A nanobody against a DUF3168 domain-containing protein

The site was a patchwork of helix, strand and loop, where nonpolar side chains lay among charged groups and exposed backbone. A binder had to cover the nonpolar parts without depriving their polar neighbours of hydrogen bonds. The target was a DUF3168 domain-containing protein from Alcaligenaceae, and the binder a nanobody. No binding was measured; all structures and outcomes came from computational prediction.

Target sequence: MLLIDVRNWVVAALPADYLAMFSWVESSRPEDATSRYCIVQQTGGAGPVVETRYPRFRVVLLGKRNERSDAQKIMEDIDALLQTAMGDAVPCGAASIRAITEPVGPGFTTENRAWAQVDFEIII

Starting nanobody, numbered sequentially along the chain: QVQLQESGGGLVQPGGSLRLSCAASGRTISDAYVSWFRQAPGKEREFVAVAIFFVDKTFYADSVQGRFTVSRDDAKNTVYLQMNSLKPEDTAVYYCAILYNDEDEGRSYYWGQGTQVTVSS

A model of the two together, with the target as the first chain:
């Protein structure tokens, strides 16, 4: 449930170019070559303090296969996502969300997809 | 287990309108990406539109922006592509495709059989 609420918050903040996923496995399907992805994963977080919880999430953006030039868009979009966390919109059921890293990237997968990532912490 | 049934294609004059339907069974579309593609004879399949229903976002190819609209009827578990101001260049077989993204199953793509749209004077 919380993971889905975070995915929805991320997808709402990104251009519609990205397909959201909870894990990444490369495929040979032609449609995956020209698609971009956002990967949303829970990464743990600090343990609860009294009744308050601080779960952490990683968001990874992936560019098109064999298109290293996509790195520019990926870096622009990950920065825009980070800036959305400074605004008022929060995941459903969250009291707040904040980025806990600056963007990491660009990197490249073995299939030459550009990638970048940011980690977030949510208070619930 | 998820099945898609497209309908609503046909022959129409330039400037006319059609509404395509994509009825899904087996699973609700409310947590899905729903895309429309088209393929003209001798050409590669072309993206038309995508709707991200769980965040109420849509995206259209430049060639159809402002003329085509995606909508849904949750009670019928059906997605629509309203096509207005049709041009001969819109002649193609139109396909709906649905993507579910499950925590445990990863990506699940489902495709319809296609419906023919012909725009000619």
């Amino acid at each position: 449930m919380l993971l889905i609420d975070v995915r929805n918050w991320v997808v709402a903040a990104l251009p519609a170019d990205y397909l959201a996923m909870f894990s990444w496995v490369e495929s040979s399907r032609p449609e995956d070559a020209t698609s971009r992805y956002c990967i949303v994963q829970q990464t743990g977080g600090a343990g609860p303090v009294v009744e308050t919880r601080y779960p952490r999430f990683r968001v990874v953006l992936l560019g098109k296969r064999n298109e290293r030039s996509d790195a520019q868009k990926i870096m622009e979009d990950i920065d825009a996502l980070l800036q959305t966390a400074m605004g008022d919109a929060v995941p459903c059921g969250a009291a707040s969300i904040r980025a806990i890293t600056e963007p990491v990237g660009p990197g490249f997968t073995t299939e030459n997809r550009a990638w970048a990532q940011v980690d977030f912490e949510i208070i619930i | 287990q998820v099945q898609l049934q497209e309908s609503g294609g046909g022959l129409v004059q330039p400037g006319g309108s059609l509404r395509l339907s994509c009825a899904a069974s087996g699973r609700t579309i409310s947590d899905a990406y729903v895309s429309w593609f088209r393929q003209a004879p001798g050409k590669e399949r072309e993206f038309v539109a995508v709707a991200i229903f769980f965040v109420d976002k849509t995206f259209y190819a430049d060639s159809v922006q402002g003329r085509f609209t995606v909508s849904r009827d949750d009670a019928k578990n059906t997605v629509y592509l309203q096509m207005n101001s049709l041009k001969p260049e819109d002649t193609a077989v139109y396909y709906c495709a649905i993507l579910y993204n499950d925590e445990d199953e990863g990506r699940s793509y489902y495709w319809g059989q296609g419906t023919q749209v012909t725009v000619s004077s």

At the outset, the binder's CDR2 loop lay against the target's helix around Val11, its CDR1 reached target Arg7, Leu19 and Ala20, and its CDR3 extended from target Leu19 to Tyr37. This nanobody was the initial reference, meaning the best design so far, from which each new design was made and against which it was judged.

The first design carried Asp31Glu + Glu103Lys, and its predicted interaction with the target was essentially unaffected. Binder Asp31 had formed a salt bridge with target Arg7, which the longer glutamate did not keep. Binder Lys103 settled against target Leu3 and Phe22, where Glu103 had made no lasting contact. Loss and gain may have cancelled, and the reference stood.

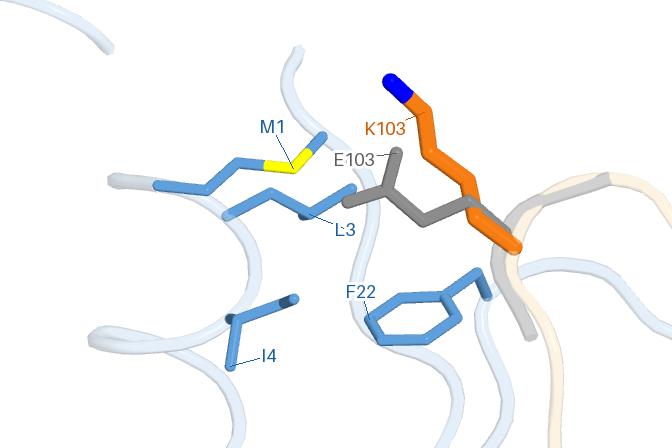
Glu103Lys near target Met1, Leu3, Ile4 and Phe22, with the old side chain gray, the new one orange and target residues blue. The close-ups each come from a single predicted structure, whose polar contacts are dashed; the text counts only contacts that most of the models share.

Ile52Tyr + Arg107Asp was a keeper, predicted to bind better. Binder Tyr52 retained isoleucine's contacts with target Val11 and Ala16 and added hydrogen bonds to the backbone of Ala16 and Tyr18. Binder Arg107 had paired with target Asp32 but lay near the like charge of Arg29; the shorter Asp107 instead hydrogen-bonded to the backbone of target Phe22 and Ser23. Both new residues thus satisfied backbone groups, plausibly outweighing the lost salt bridges, including that of binder Asp31. This became the reference.

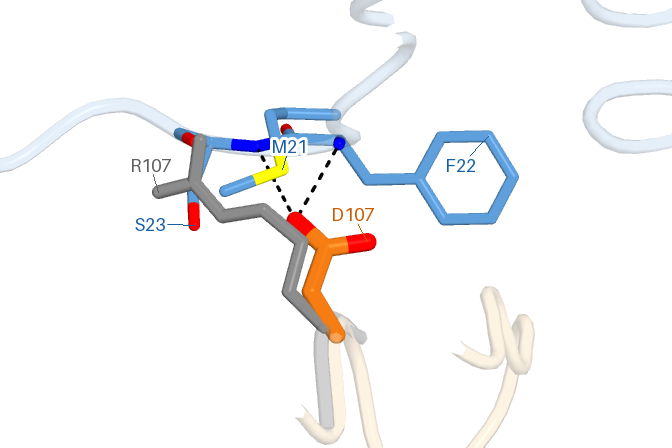
Arg107Asp near target Met21, Phe22 and Ser23, with the old binder laid onto the new pose.

According to the model, Ala32Gly + Leu99Tyr likely enhanced binding greatly. Binder residue 32 made no persistent contact in either form, while Tyr99 lay against target Leu19 where leucine had touched Met21. The binder's framework also adjusted, with Phe47 meeting target Asp17 and Arg45 trading its salt bridge to target Glu31 for a backbone hydrogen bond with Thr34. These contacts hardly explained so large a gain, though glycine may have let CDR1 relax. Both mutations entered the reference.

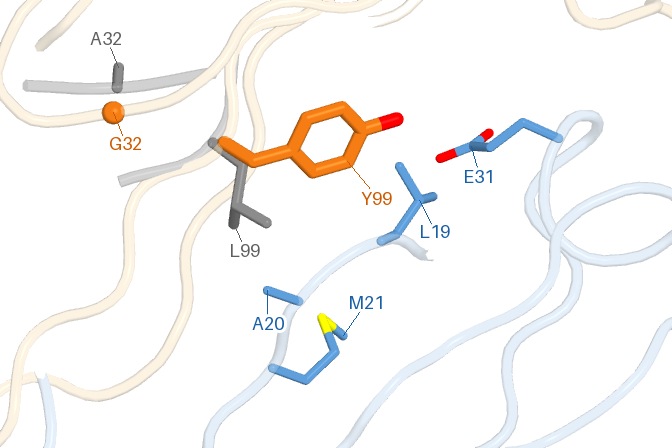
Leu99Tyr and Ala32Gly with target Leu19, Ala20, Met21 and Glu31.

For Tyr33Phe + Ser35Asp, binding was expected to be weaker than the reference's. Binder Tyr33 had rested on target Leu19 and Ala20 and hydrogen-bonded to the Ala20 backbone, while binder Ser35 only grazed Leu19. The variant docked differently, with Phe33 against target Arg7 and Asp35 in a salt bridge to it. The missing hydroxyl, the new charge or both may have drawn it away, and the pair was discarded.

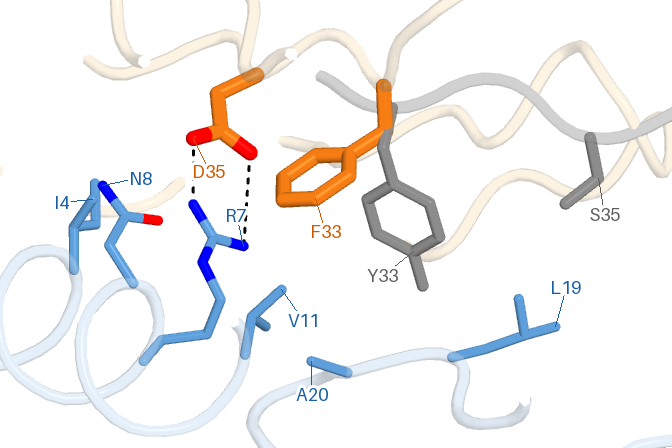
Tyr33Phe and Ser35Asp with target Ile4, Arg7, Asn8, Val11, Leu19 and Ala20.

With Phe54Tyr + Asn101Ile, the predicted interaction suffered severely. Binder Phe54 had covered target Arg7, Asn8 and Val11, and binder Asn101 had hydrogen-bonded to both Arg7 and the Ala20 backbone. The variant could not be placed reliably. Isoleucine has no polar side-chain atoms to replace the amide, but the added hydroxyl at 54 could also have been responsible.

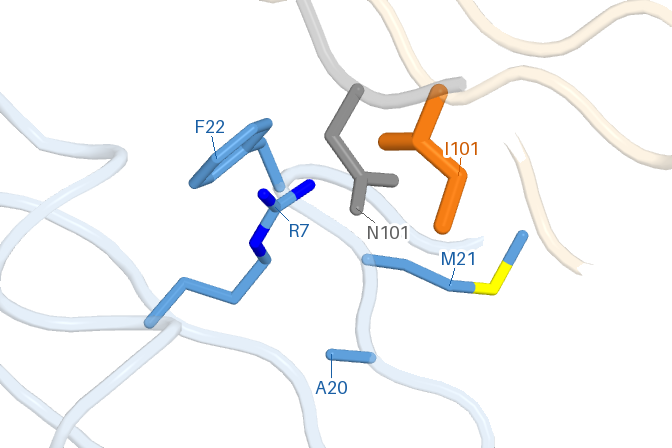
Asn101Ile near target Arg7, Ala20, Met21 and Phe22.

Asn101Glu + Asp107Tyr was dropped, being predicted to bind far worse. Binder Glu101 gained a salt bridge with target Arg7 but lost the bond to the Ala20 backbone, perhaps because a carboxylate, unlike an amide, cannot donate. Binder Tyr107 gave up aspartate's backbone bonds and only brushed target Met21 and Arg29. The pose shifted, and binder Phe54 came off target Val11.

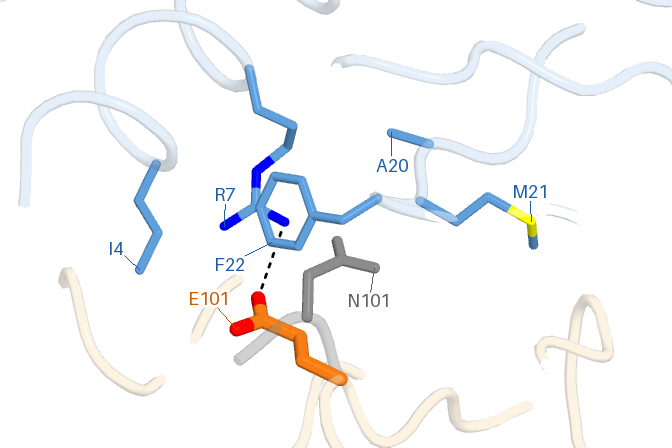
Asn101Glu near target Ile4, Arg7, Ala20, Met21 and Phe22.

The model indicated that Lys57Tyr + Tyr109Trp likely diminished binding sharply. Binder Lys57 had hydrogen-bonded to the backbone of target Val11, Ala12 and Leu14, at the end of a helix, where free carbonyls suit an ammonium group. Binder Tyr109 had leaned on target Arg29. No dependable pose emerged, possibly because tyrosine could not cap the helix or because tryptophan was too bulky. The reference stood.

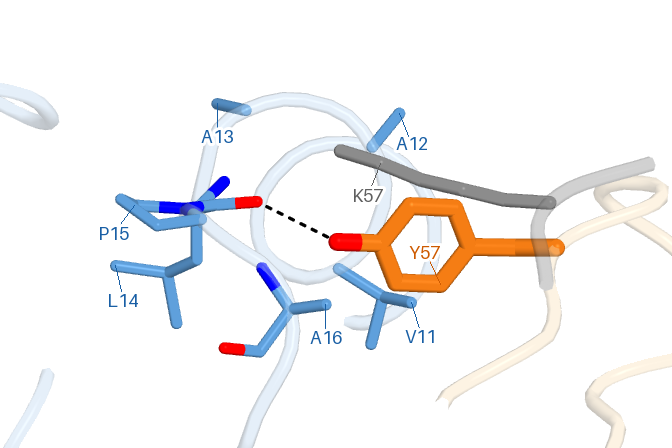
Lys57Tyr beside target residues Val11 through Ala16.

For Phe59Leu + Glu103Arg, much weaker binding was expected, and neither mutation was retained. Binder Phe59 had spread across target Pro15, Ala16 and Asp17. In this reference, binder Glu103 hydrogen-bonded to the backbone from target Met1 to Ile4, where a helix begins and an acid is electrostatically welcome. Arginine's bulk and opposite charge may have fitted poorly there, but the model found no convincing pose to examine.

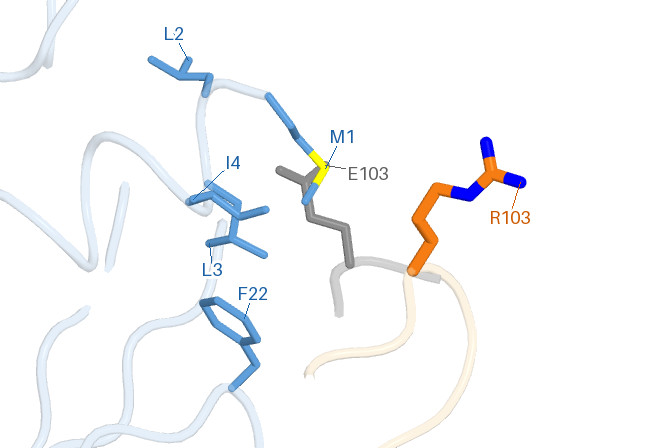
Glu103Arg near target Met1, Leu2, Leu3, Ile4 and Phe22.

The modelled interaction suffered heavily with Phe59Lys + Asp107Ile, which left the reference unchanged. Lysine put a charge where the binder's ring had covered target Pro15 through Asp17, and isoleucine removed the carboxylate that had engaged the backbone of target Phe22 and Ser23. With no reliable pose, any hoped-for ion pair between binder Lys59 and target Asp17 remained unsupported.

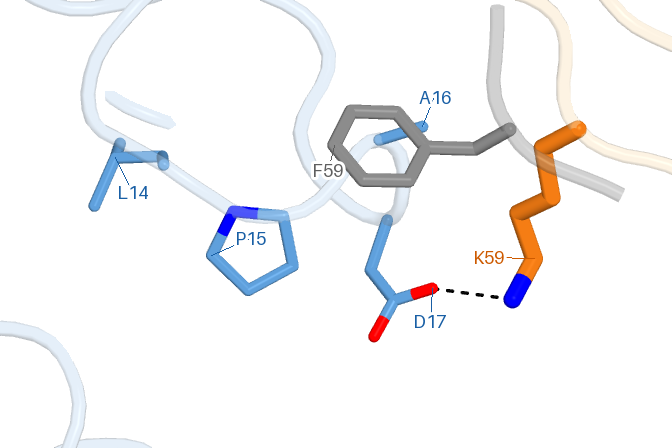
Phe59Lys near target Leu14, Pro15, Ala16 and Asp17.

Tyr33Val + Phe54Ile was set aside, with a prediction of far poorer binding. Both of the binder's rings gave way to shorter, branched side chains. Valine could not reproduce tyrosine's hydrogen bond to target Ala20, and isoleucine probably covered less of target Arg7, Asn8 and Val11. The model could not settle on a complex.

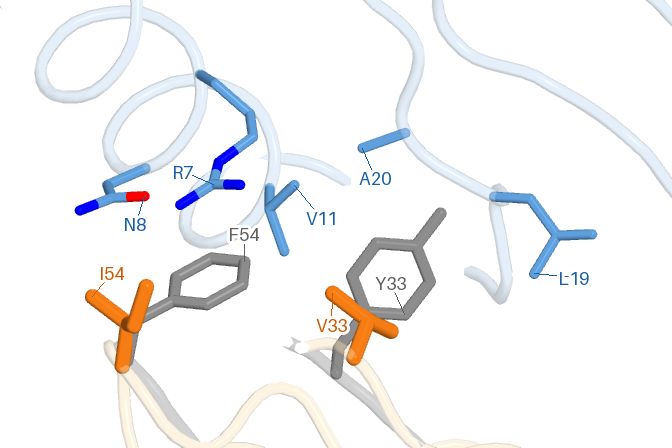
Phe54Ile and Tyr33Val with target Arg7, Asn8, Val11, Leu19 and Ala20, the variant laid onto the earlier design's pose.

By the model's account, Tyr52Thr + Asn101Leu likely reduced binding greatly. Binder Thr52 scarcely reached target Val11 and Ala16 and lost tyrosine's bond to the Tyr18 backbone. Binder Leu101 fitted against target Ala20, Met21 and Phe22 but lacked asparagine's hydrogen bonds. Although binder Tyr33 picked up the Tyr18 backbone, the new contacts apparently fell short of the old, and the reference held.

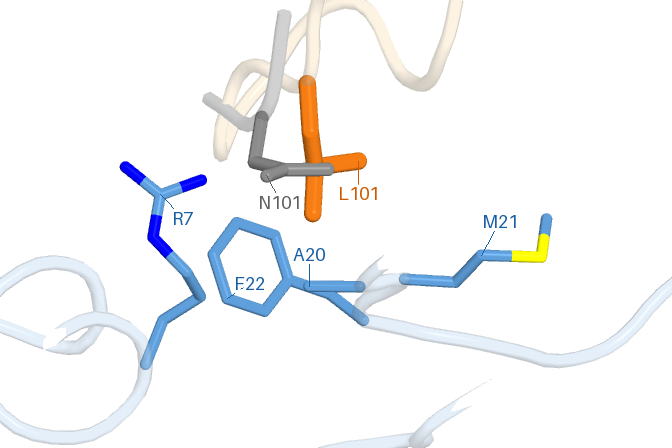
Asn101Leu near target Arg7, Ala20, Met21 and Phe22.

For Tyr33Gln + Tyr99Val, binding was expected to be stronger than the reference's. Binder Gln33 preserved tyrosine's contacts with target Leu19 and Ala20, including the backbone hydrogen bond, and binder Val99 still touched Leu19. Neither role needed a ring. The smaller residues may have made room for their neighbours, since binder Tyr109 now reached target Leu19 and binder Tyr52 rested on Tyr18. This became the reference.

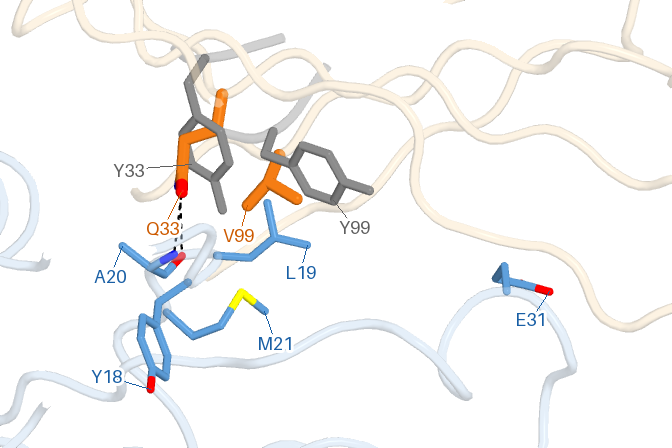
Tyr33Gln and Tyr99Val with target Tyr18, Leu19, Ala20, Met21 and Glu31.

With Phe59Leu + Glu103Met, the predicted interaction benefited. Binder Leu59 kept only target Ala16, while Met103 exchanged glutamate's backbone bonds for nonpolar contact with target Leu3 and Phe22. Binder Tyr109 also gained a backbone hydrogen bond with target Arg29. Leu59 had earlier fared badly alongside Arg103, which suggested that arginine had been the obstacle, although the background had since changed. Both mutations were carried forward.

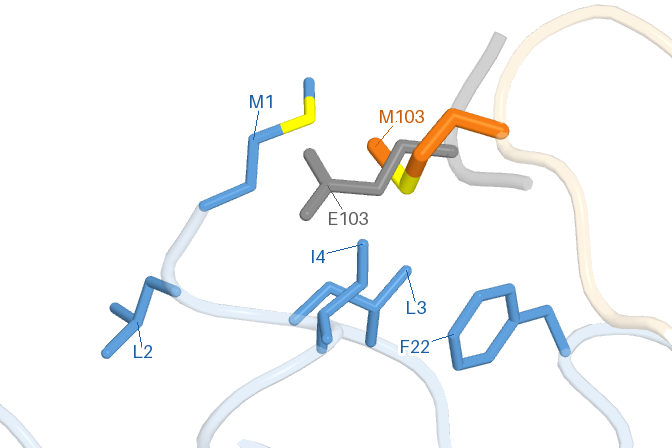
Glu103Met near target Met1, Leu2, Leu3, Ile4 and Phe22.

Gln33Trp + Phe54Glu was rejected, its predicted binding being far worse. Tryptophan may have crowded the place where binder Gln33 met target Leu19 and Ala20. Glutamate offered a complementary charge to target Arg7, but removed the binder's ring from Val11. No trustworthy pose remained to distinguish these possibilities.

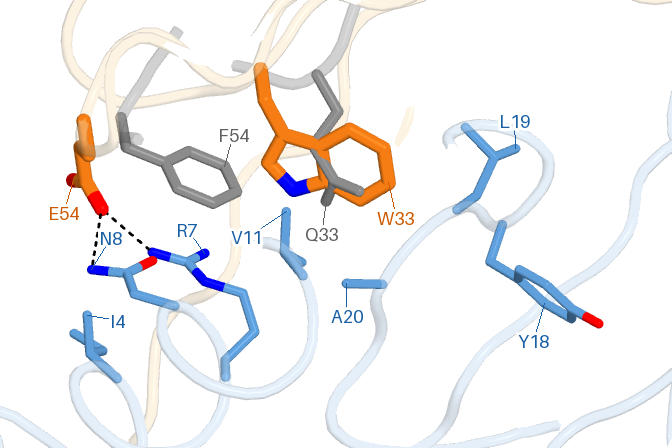
Gln33Trp and Phe54Glu with target Ile4, Arg7, Asn8, Val11, Tyr18, Leu19 and Ala20.

In the model, Gln33Ile + Lys57Thr likely weakened binding severely, and was not adopted. Isoleucine lacked the amide that had linked the binder to target Ala20, and threonine was probably too short to reach the backbone of target Val11, Ala12 and Leu14. With both polar anchors altered, the binder had no well-defined placement.

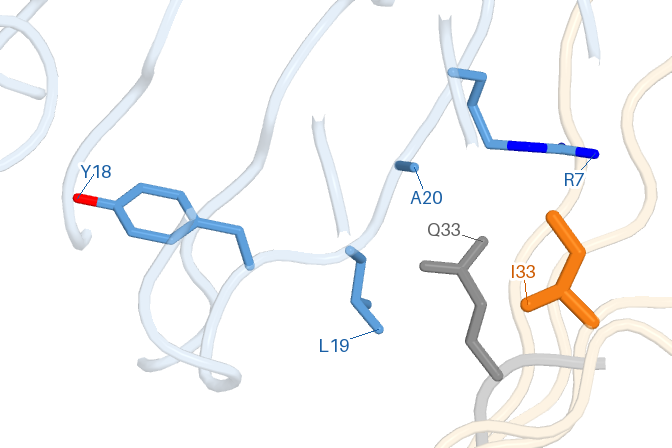
Gln33Ile near target Arg7, Tyr18, Leu19 and Ala20.

For Tyr52Ile + Asp107Arg, which restored two starting residues, binding was expected to fall far below the reference's. Binder Ile52 lost the bond to target Tyr18. Binder Arg107 left target Phe22 and Ser23 and regained its salt bridge with Asp32, along with its unfavorable neighbour Arg29. The pose shifted and binder Gln33 let go of target Ala20. The reversal supported keeping Tyr52 and Asp107, without separating their contributions.

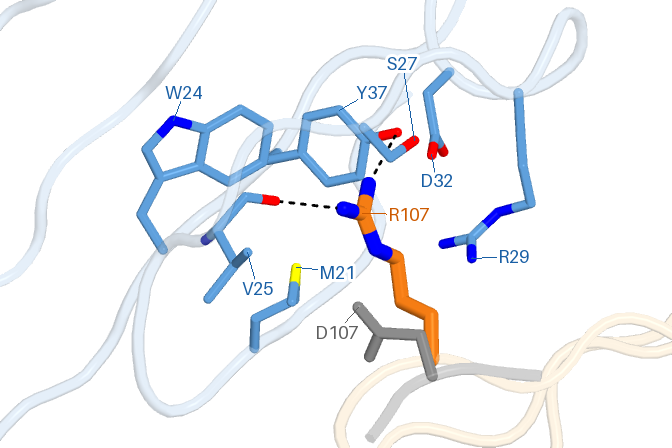
Asp107Arg near target Met21, Trp24, Val25, Arg29, Asp32 and Tyr37, with the old binder laid onto the new pose.

The computed interaction suffered badly with Val55Asn + Asp107Leu, so the reference stayed. Asparagine placed a polar group where binder Val55 had touched target Asn8 and Val11. Leucine resembled aspartate in shape but could not accept hydrogen bonds from the backbone of target Phe22 and Ser23. Either mismatch might explain why no secure pose was found.

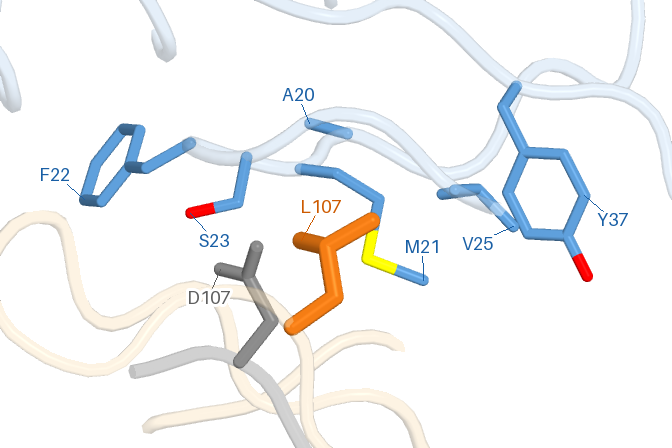
Asp107Leu near target Ala20, Met21, Phe22, Ser23, Val25 and Tyr37, the variant laid onto the earlier design's pose.

Tyr52Pro + Asp107Gly was dropped, predicted to bind much worse. The mutations removed the binder side chains that had bonded to the backbone of target Tyr18, Phe22 and Ser23. Proline's rigidity and glycine's flexibility may also have disturbed the loops, and the model gave no credible complex.

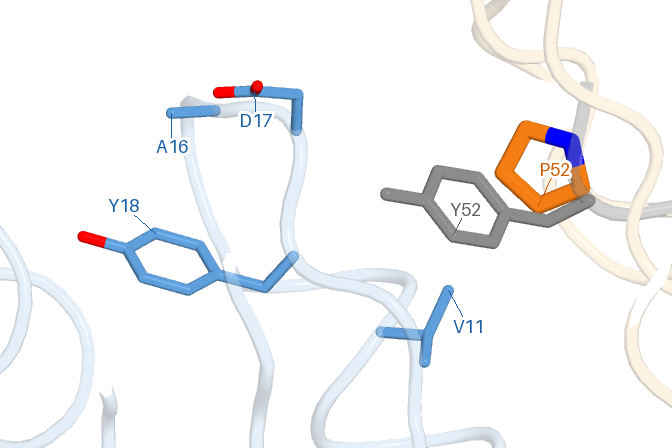
Tyr52Pro near target Val11, Ala16, Asp17 and Tyr18, the variant laid onto the earlier design's pose.

The best design overall was the one produced by Phe59Leu + Glu103Met. Relative to the start it carried Ala32Gly + Tyr33Gln + Ile52Tyr + Phe59Leu + Leu99Val + Glu103Met + Arg107Asp. Its interface was modelled with confidence, and its predicted binding was far better.

Final sequence: QVQLQESGGGLVQPGGSLRLSCAASGRTISDGQVSWFRQAPGKEREFVAVAYFFVDKTLYADSVQGRFTVSRDDAKNTVYLQMNSLKPEDTAVYYCAIVYNDMDEGDSYYWGQGTQVTVSS

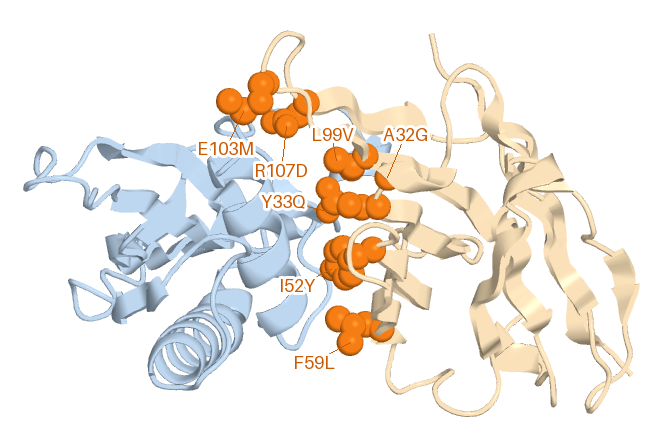
The whole final complex, with the target pale blue, the binder pale orange and side chains that differ from the start as orange spheres.

Because mutations came in pairs, the lessons for single positions were inferences. Above all, the predictions favored side chains able to hydrogen-bond to the target's backbone: binder Gln33 and Asn101 at Ala20, Tyr52 at Tyr18, Lys57 at the helix end, and Asp107 at Phe22 and Ser23. Around these they favored nonpolar cover, with binder Phe54 and Val55 over target Val11, Leu59 on Ala16, Val99 on Leu19 and Met21, and Met103 on Leu3 and Phe22. Binder Tyr109 and framework residues extended the interface toward target Glu31, Asp32 and Thr34.

The predictions disfavored designs that put nonpolar residues at binder positions 33, 101 or 107, or that replaced Tyr52, Phe54 or Lys57. They also gave little reason to trade backbone bonds for salt bridges to target Arg7 or Asp32. What they favored was a close nonpolar fit, held in place by polar groups of the right reach.